# Shaping a minibinder for an NTF2 family protein

The target is a nuclear transport factor 2 family protein from a Chloroflexota bacterium: MANETDILRDDVIRMVEREPASLEERVARLEAKEAIHDLMMRYGHFSDARDTEGVLALYTDDVERVLAGTLDERVKGKETLRELYRNPVLPTRDGKSLGEASRYRRDRKMTNRHMFAAPLIRLSDDGNTGWLTSYFTLVRSVSSADGFERHVHEGTYTFTFVRLEEGWRISKMVVDTEIGHDRGYNPGAAKKEASA

The starting binder has 79 residues: MLSEEEVREYIKGMTRKQVLREVFKSAGIKYVEDIDKGLSDDQVAVLRYLYDNYLGPDDPFVDDELFEAIRRVVERRRR

This is the structural model for those sequences.
Amino acid sequence: MANETDILRDDVIRMVEREPASLEERVARLEAKEAIHDLMMRYGHFSDARDTEGVLALYTDDVERVLAGTLDERVKGKETLRELYRNPVLPTRDGKSLGEASRYRRDRKMTNRHMFAAPLIRLSDDGNTGWLTSYFTLVRSVSSADGFERHVHEGTYTFTFVRLEEGWRISKMVVDTEIGHDRGYNPGAAKKEASA
Amino acid sequence: MLSEEEVREYIKGMTRKQVLREVFKSAGIKYVEDIDKGLSDDQVAVLRYLYDNYLGPDDPFVDDELFEAIRRVVERRRR
Repeated sequence: MANETDILRDDVIRMVEREPASLEERVARLEAKEAIHDLMMRYGHFSDARDTEGVLALYTDDVERVLAGTLDERVKGKETLRELYRNPVLPTRDGKSLGEASRYRRDRKMTNRHMFAAPLIRLSDDGNTGWLTSYFTLVRSVSSADGFERHVHEGTYTFTFVRLEEGWRISKMVVDTEIGHDRGYNPGAAKKEASA
Repeated sequence: MLSEEEVREYIKGMTRKQVLREVFKSAGIKYVEDIDKGLSDDQVAVLRYLYDNYLGPDDPFVDDELFEAIRRVVERRRR
């Protein structure tokens, strides 16, 4: 079963940690939470910079990335993700890699910003597993001759982290975007109701 | 045109990459530059659903040119 370590956002919210047994353990757990928070923030910065190897370095070899919802897209393995990131959906007519073009266009009209808010961070009793759930807002800003447009996605990220000898790494990431704000407002529906 | 429920049933169990490739293959679109052409209303409905729900976060396989081309098609017909 692929879900024996699946943790839901609600589980992270409701989790109650035991009290540390010593000052040393308290400090170690606080430092672990700082490292975990840093990993989430680095994920955002590397993603926005299109730094694929930077993102991949944050993962365990067996990381699982999940886009929750209708697709329920699950991709397992760092090498599988590397191949996914490098294989474009469509080529350009000139045959050049889309990734290369995107990376070096400092004059590009589009930027991304992953903004995380209200993170909750939990540790297992032994301190070697961590979880984080956070709201996110992704703002894509597009410049055009007519001004400046923004495209916004919202939702949640829920991460699992493991402590390895080389440090903390992301072992699972669940992104849920089907609760996006744009889909909760429908002026056409309000018009239909009013005409009754 | 496909309802949102019909789109969800169509894409269920697929990855984003599979959905995009299937739409473009079915429309005969071979290059990013051609996305503005040949899409049916049903195909645009599928792209809109992905654009609204899935093509923002964690989308390293959709570069700026592809995303912009999809955005133009989706937003043009949303009006």

The target's site includes a pocket lined by Phe136, His153 and Val175, the basic Arg50, Arg65 and Arg140, and loops around Leu71 and Val89. Every structure here is modelled, and every statement about binding is a prediction rather than a measurement.

Each mutant is compared with the template, the best design so far, and its mutations carry forward only where stated. Below, residues belong to the binder unless called the target's.

## The pocket and its rim

What happens with tryptophan in place of Tyr54 and leucine in place of Glu65?

Result: The mutant ranks about level. In helix 4, tryptophan gives up tyrosine's contacts with target Leu67, Thr70 and Leu71, while its backbone bonds to target Arg140 and His153 in a shifted pose, perhaps an even trade. Leu65 only grazes the target.

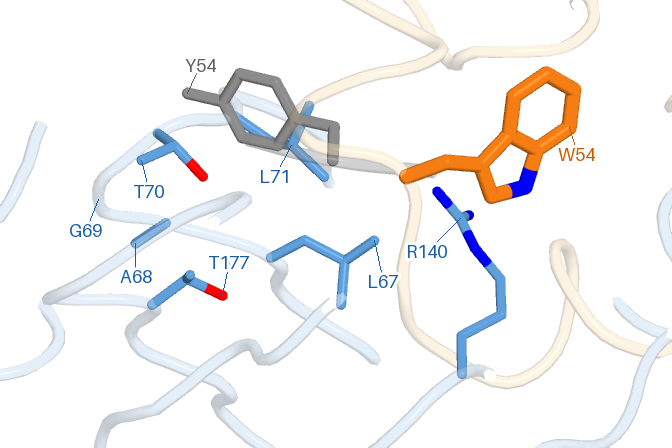
Tryptophan (orange) in place of Tyr54 (gray), with target Thr70, Leu71 and Arg140 (blue). Dashes in these pictures mark polar contacts in a single prediction; some don't hold up in repeat predictions, and the text doesn't count them.

What about leucine in place of Tyr51 and valine in place of Asp64?

Result: Predicted affinity hardly changes. Position 51 loses its hydrogen bond to target His151, and position 64 its salt bridges to target Arg50 and Arg108. The binder shifts, and new contacts with target Thr70 may compensate.

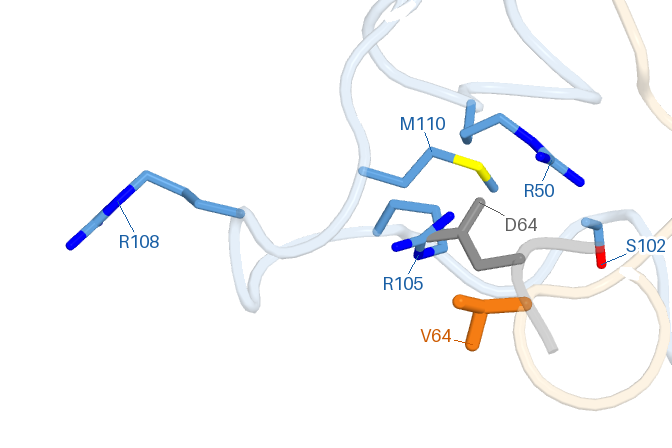
Valine in place of Asp64, with target Arg50, Arg108 and Met110.

How do tryptophan in place of Tyr31 and leucine in place of Pro57 fare?

Result: The calculation has no preference. Both loop residues keep their roles: Trp31 still lies against target Pro91 and Arg93, and nonpolar Leu57 still meets target Phe136 and His153.

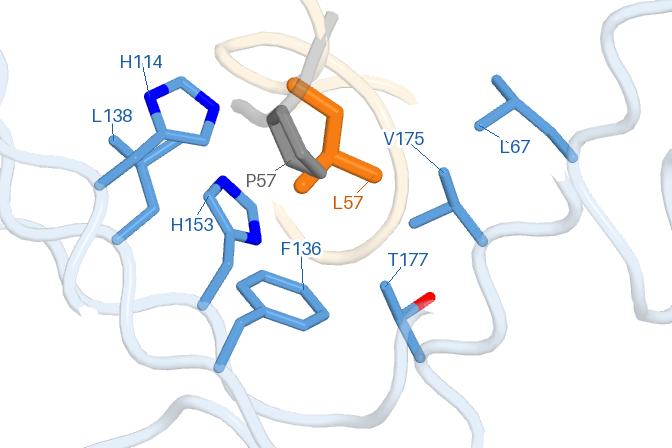
Leucine in place of Pro57, with target Phe136, His153 and Val175.

What follows from tyrosine in place of Phe24 and alanine in place of Asp34?

Result: The pair is expected to reduce affinity. Tyr24 keeps helix 2 against target Val89 and Leu90, but Ala34 in helix 3 loses the salt bridge to target Arg93, and the pose shifts. The missing charge is a plausible cause.

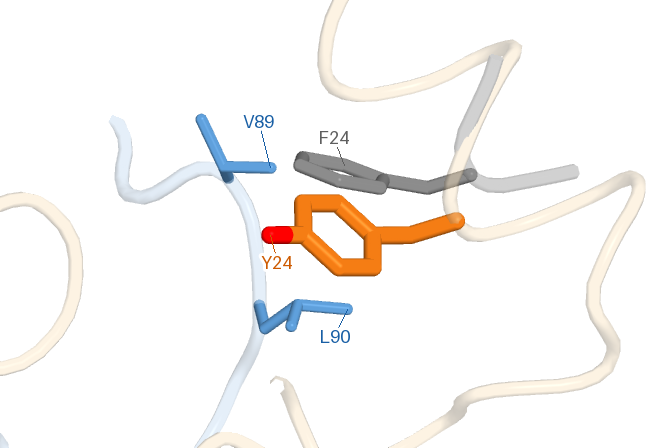
Tyrosine in place of Phe24, with target Val89 and Leu90.

## The binder's central loop and helix 5

What do tyrosine in place of Asp59 and isoleucine in place of Asp63 do?

Result: The ranking is essentially unchanged. Ile63 still touches target Leu98, while Tyr59 forfeits a salt bridge to target Arg140, which suggests that bridge is dispensable.

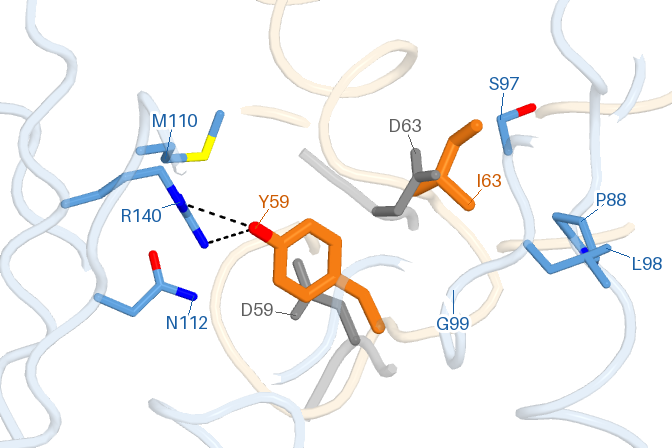
Tyrosine in place of Asp59 and isoleucine in place of Asp63, with target Leu98 and Arg140.

What about glutamine in place of Asp52 and aspartate in place of Pro57, Glu65 and Phe67?

Result: This is a poorer predicted binder. Asp65 reaches target Leu98 and Asp67 pairs with target Arg140, but Gln52 loses a backbone bond to target His153 and Asp57 lets go of the pocket. A carboxylate probably suits that largely nonpolar lining badly.

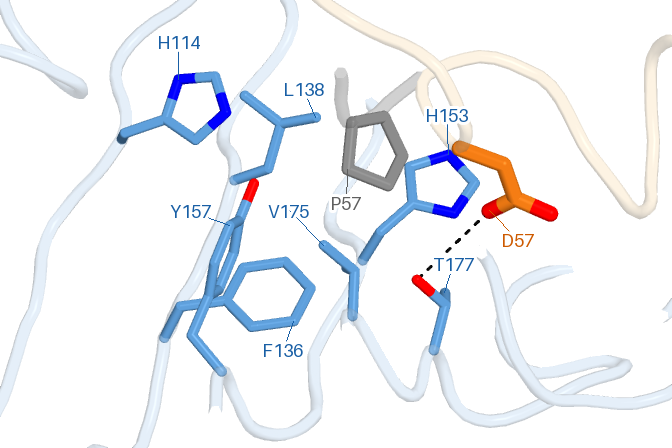
Aspartate in place of Pro57, with target Phe136, Leu138 and Val175.

How does the binder respond to phenylalanine in place of Tyr54, glutamate in place of Asp59, serine in place of Asp63 and tyrosine in place of Phe67?

Result: It ranks far lower. The mutant cannot be placed reliably on the target, so contacts cannot explain the drop.

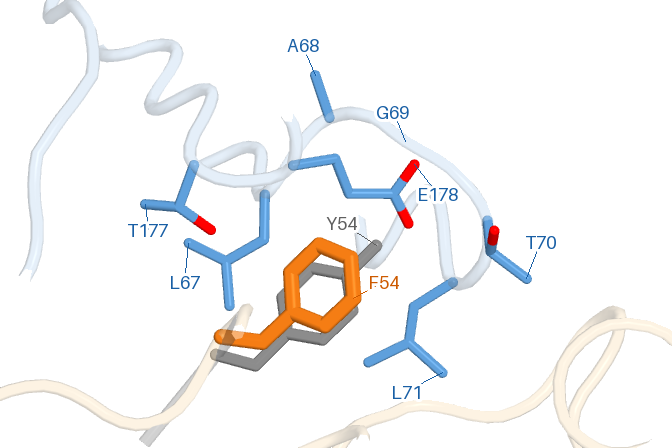
Phenylalanine in place of Tyr54, laid onto the template's pose, with target Thr70 and Leu71.

What comes of threonine in place of Asp59 and aspartate in place of Glu68?

Result: The pair is expected to enhance affinity, and both mutations enter the template. Glu68 only skimmed the target, whereas the shorter Asp68 forms a salt bridge with target Lys109 and rests against target Met110. This may outweigh Thr59's lost bridge to target Arg140, though neither mutation is tested alone.

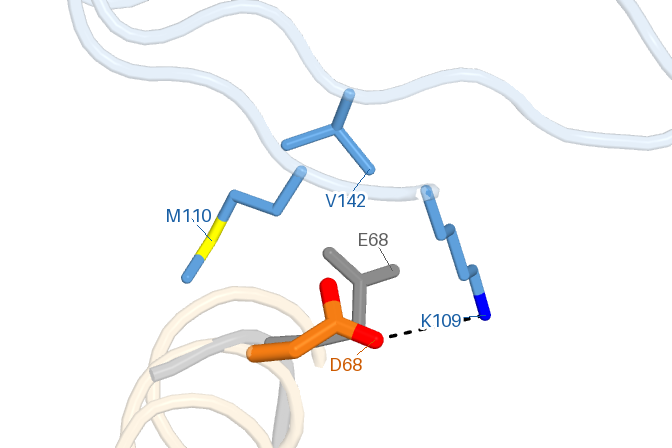
Aspartate in place of Glu68, with target Lys109 and Met110.

## Helix 4 and the outer contacts

What happens with arginine in place of Met14 and Asn53, valine in place of Ile29 and phenylalanine in place of Tyr51?

Result: The mutant ranks higher and becomes the template. Tyr51 made only glancing contact in the previous template; Phe51 settles against target His151, its backbone bonding to target His153. That closer fit may explain the gain, since Arg53 keeps a backbone bond to target Thr177 and Arg14 and Val29 remain marginal, but the mutations are not separated.

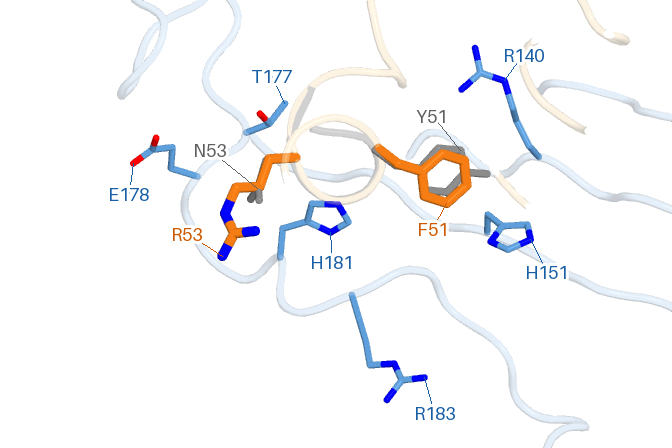
Phenylalanine in place of Tyr51 and arginine in place of Asn53, with target His151 and Thr177.

What about leucine in place of Arg21, glutamine in place of Val29, glutamate in place of Arg48 and lysine in place of Glu75?

Result: Predicted binding stays about the same. Lys75 gains a salt bridge to target Glu149 and Gln29 meets target Leu90, while Leu21 loses a hydrogen bond to the backbone of target Pro88. These may cancel; position 48 makes no lasting contact either way.

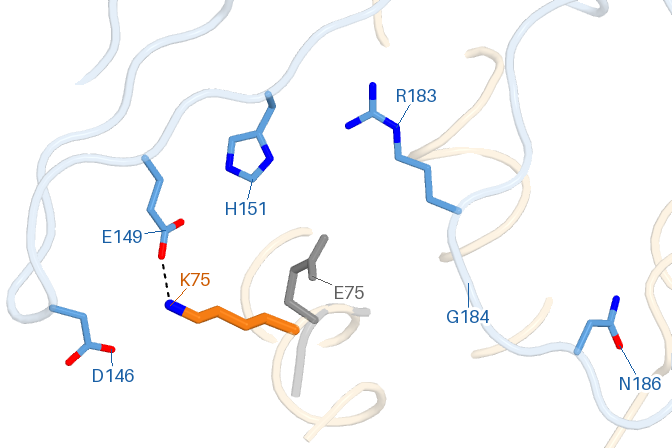
Lysine in place of Glu75, with target Glu149 and His151.

How do methionine in place of Arg14 and Glu33, glutamate in place of Arg16 and leucine in place of Pro57 fare?

Result: The calculation strongly disfavors them. Arg16 in helix 2 paired with target Glu73 and lay across target Leu67 and Leu71; Glu16 scarcely reaches them. Met33 also loses a hydrogen bond to target Arg93. Charge reversal at 16 is a likely contributor, as position 14 stays marginal and Leu57 was tolerated earlier.

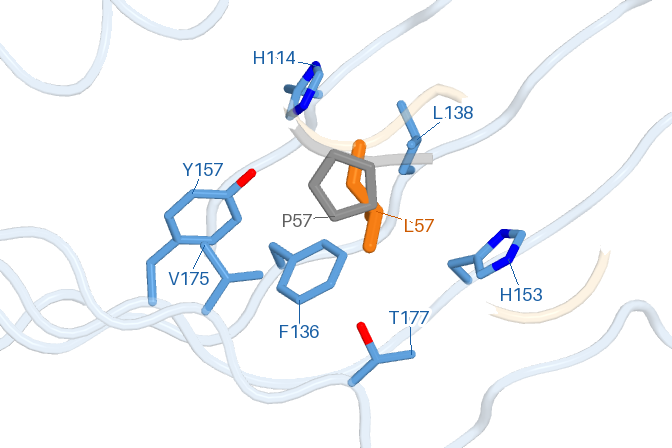
Leucine in place of Pro57, with target His114, Phe136 and His153.

## The central loop and its flanks

What follows from leucine in place of Tyr54 and methionine in place of Pro57?

Result: This is a much poorer predicted binder. Met57 still occupies the pocket, but Leu54 cannot make tyrosine's hydrogen bonds to target Thr70 and Glu178. Backbone bonds from Phe51 and Arg53 vanish too, suggesting helix 4 sits less well.

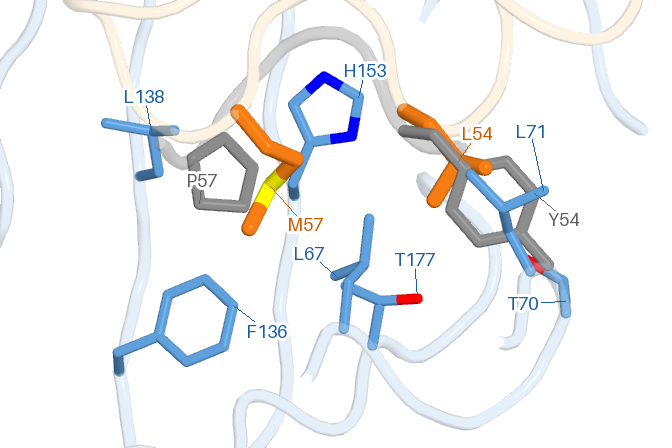
Leucine in place of Tyr54 and methionine in place of Pro57, with target Thr70, Leu71 and Phe136.

What do tryptophan in place of Lys17, phenylalanine in place of Arg21, arginine in place of Asp34 and tyrosine in place of Asp58 do?

Result: They are expected to reduce affinity. Tyr58 finds new packing but loses the salt bridge to target Arg65, and Arg34 puts positive charge beside target Arg93. Helix 2 also loses hydrogen bonds to target Leu84 and Pro88. Added bulk apparently fails to repay these polar losses.

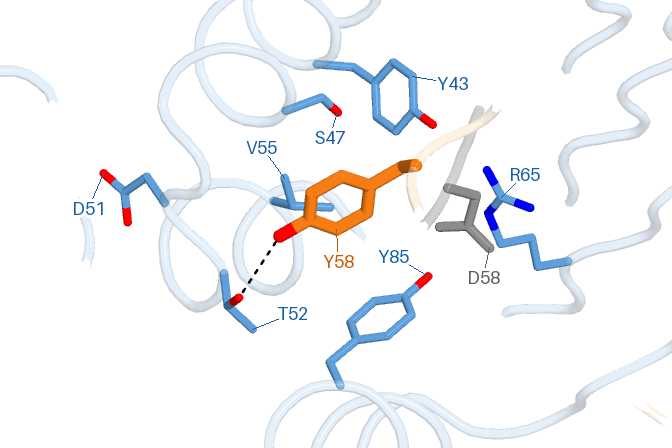
Tyrosine in place of Asp58, with target Thr52, Arg65 and Tyr85.

What about tyrosine in place of Leu20, histidine in place of Asp52, glutamine in place of Arg53 and phenylalanine in place of Leu55?

Result: The mutant ranks far lower. Positions 20 and 55 keep their contacts, and His52 engages target His153. However, Phe51 leaves target His151, Gln53 loses the backbone bond to target Thr177, and Tyr54 loses its bond to target Thr70, again suggesting a disturbed helix 4.

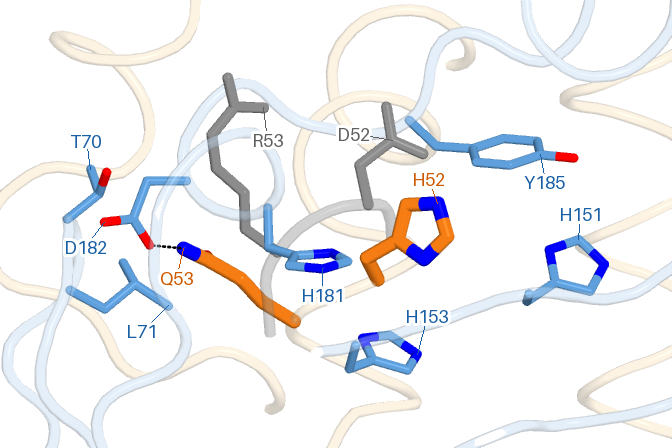
Histidine in place of Asp52 and glutamine in place of Arg53, with target Thr70, His153 and Tyr185.

What comes of glutamine in place of Arg14, asparagine in place of Gly56, threonine in place of Arg72 and leucine in place of Glu75?

Result: The calculation disfavors this mutant. Thr72 removes a like charge near target Lys109, but Leu75 loosens from target His151, and positions 55 and 56 lose backbone bonds to target Arg140. Glycine may permit a loop shape that asparagine fits less easily.

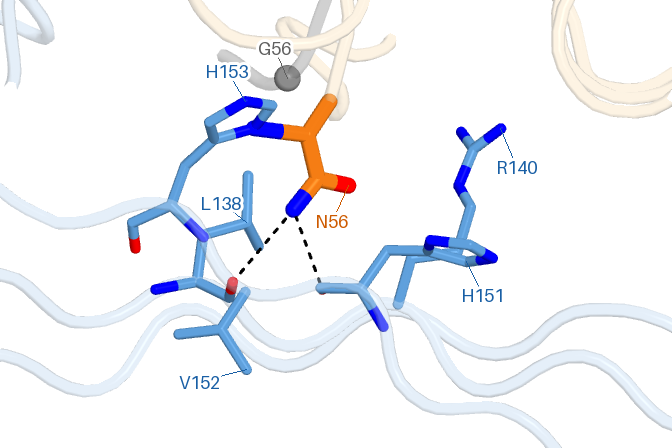
Asparagine in place of Gly56, with target Leu138, Arg140 and His153.

How do valine in place of Ile11, glutamate in place of Tyr54 and leucine in place of Phe61 and Asp63 fare?

Result: They are expected to reduce affinity sharply. Glu54 lacks tyrosine's hydrogen bonds, Val11 loses target Thr70, Leu61 moves from target Val89 toward target Tyr85, and Leu63 holds no contact. Helix 4 also sheds backbone bonds, so the damage may be spread out.

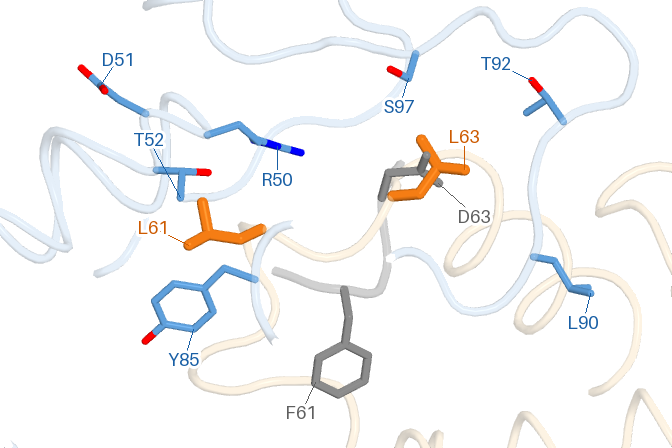
Leucine in place of Phe61 and Asp63, with the template laid onto the new pose beside target Arg50 and Tyr85.

What happens with leucine in place of Phe61, serine in place of Asp63, arginine in place of Phe67 and histidine in place of Arg79?

Result: The mutant is a poorer predicted binder. Arg67 gives up packing against target Met110 and probably repels target Arg50 and Arg140. Leu61 again leaves target Val89, His79 leaves target Lys192, and Ser63 stays peripheral.

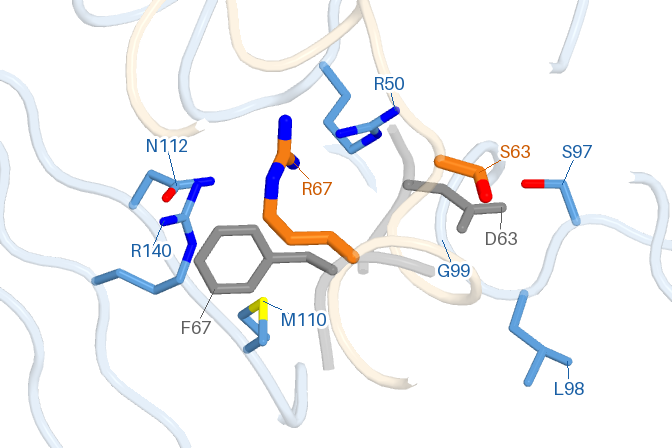
Serine in place of Asp63 and arginine in place of Phe67, with target Arg50, Met110 and Arg140.

What about threonine in place of Phe51, tyrosine in place of Asp52, phenylalanine in place of Tyr54 and valine in place of Asp58?

Result: The calculation heavily disfavors them. Thr51 loses target His151 and Tyr52 loses target Arg183. Phe54 and Val58 still pack, but without tyrosine's hydrogen bonds or the salt bridge to target Arg65. Any of these losses could contribute.

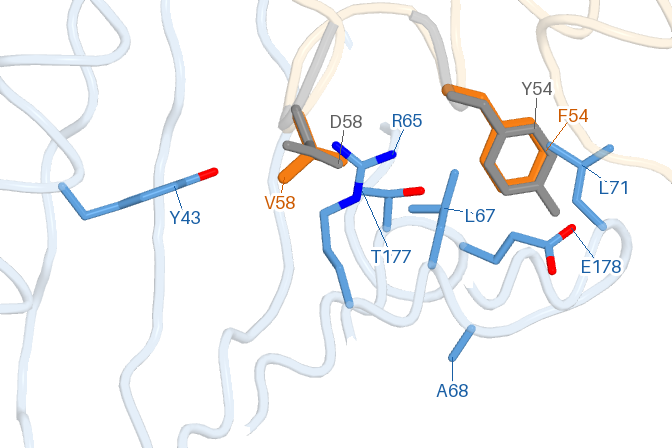
Phenylalanine in place of Tyr54 and valine in place of Asp58, with target Arg65, Leu71 and Glu178.

## The whole interface

The best design carries Arg14, Val29, Phe51, Arg53, Thr59 and Asp68. It ranks far higher than the start, with a confidently predicted interface.

Its sequence is: MLSEEEVREYIKGRTRKQVLREVFKSAGVKYVEDIDKGLSDDQVAVLRYLFDRYLGPDTPFVDDELFDAIRRVVERRRR

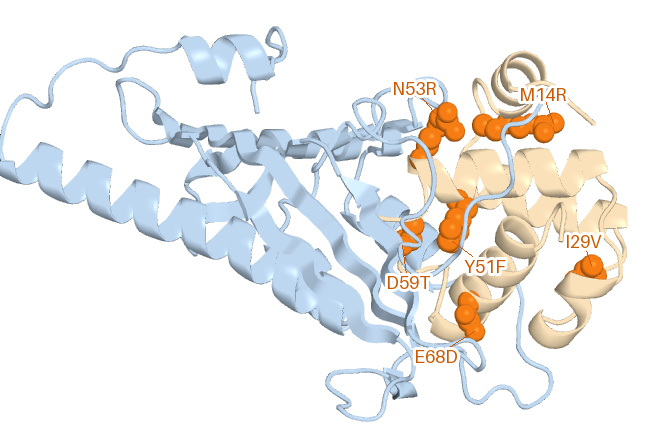
The final complex, with the target pale blue, the binder pale orange and the mutated side chains as orange spheres.

Because the mutations come in groups, preferences at single positions are inferences. At the centre, the predictions favor phenylalanine at 51 against target His151, aspartate at 52, glycine at 56 and a nonpolar residue at 57, with proline retained and leucine tolerated in one setting. They favor tyrosine at 54, which both packs and hydrogen-bonds; among its replacements, only tryptophan appears in a mutant that holds its rank.

Around this core, the predictions favor charges that complement the target: Arg16 for target Glu73, and aspartates at 34, 58 and 68 for target Arg93, Arg65 and Lys109. They also favor keeping Phe61 against target Val89 and Phe67 against target Met110, while the acids at 59 and 64 seem replaceable. They disfavor mutants that reverse the charge at 16 or 34, put charge at 57 or 67, or undo the backbone hydrogen bonds of helix 4 and the central loop.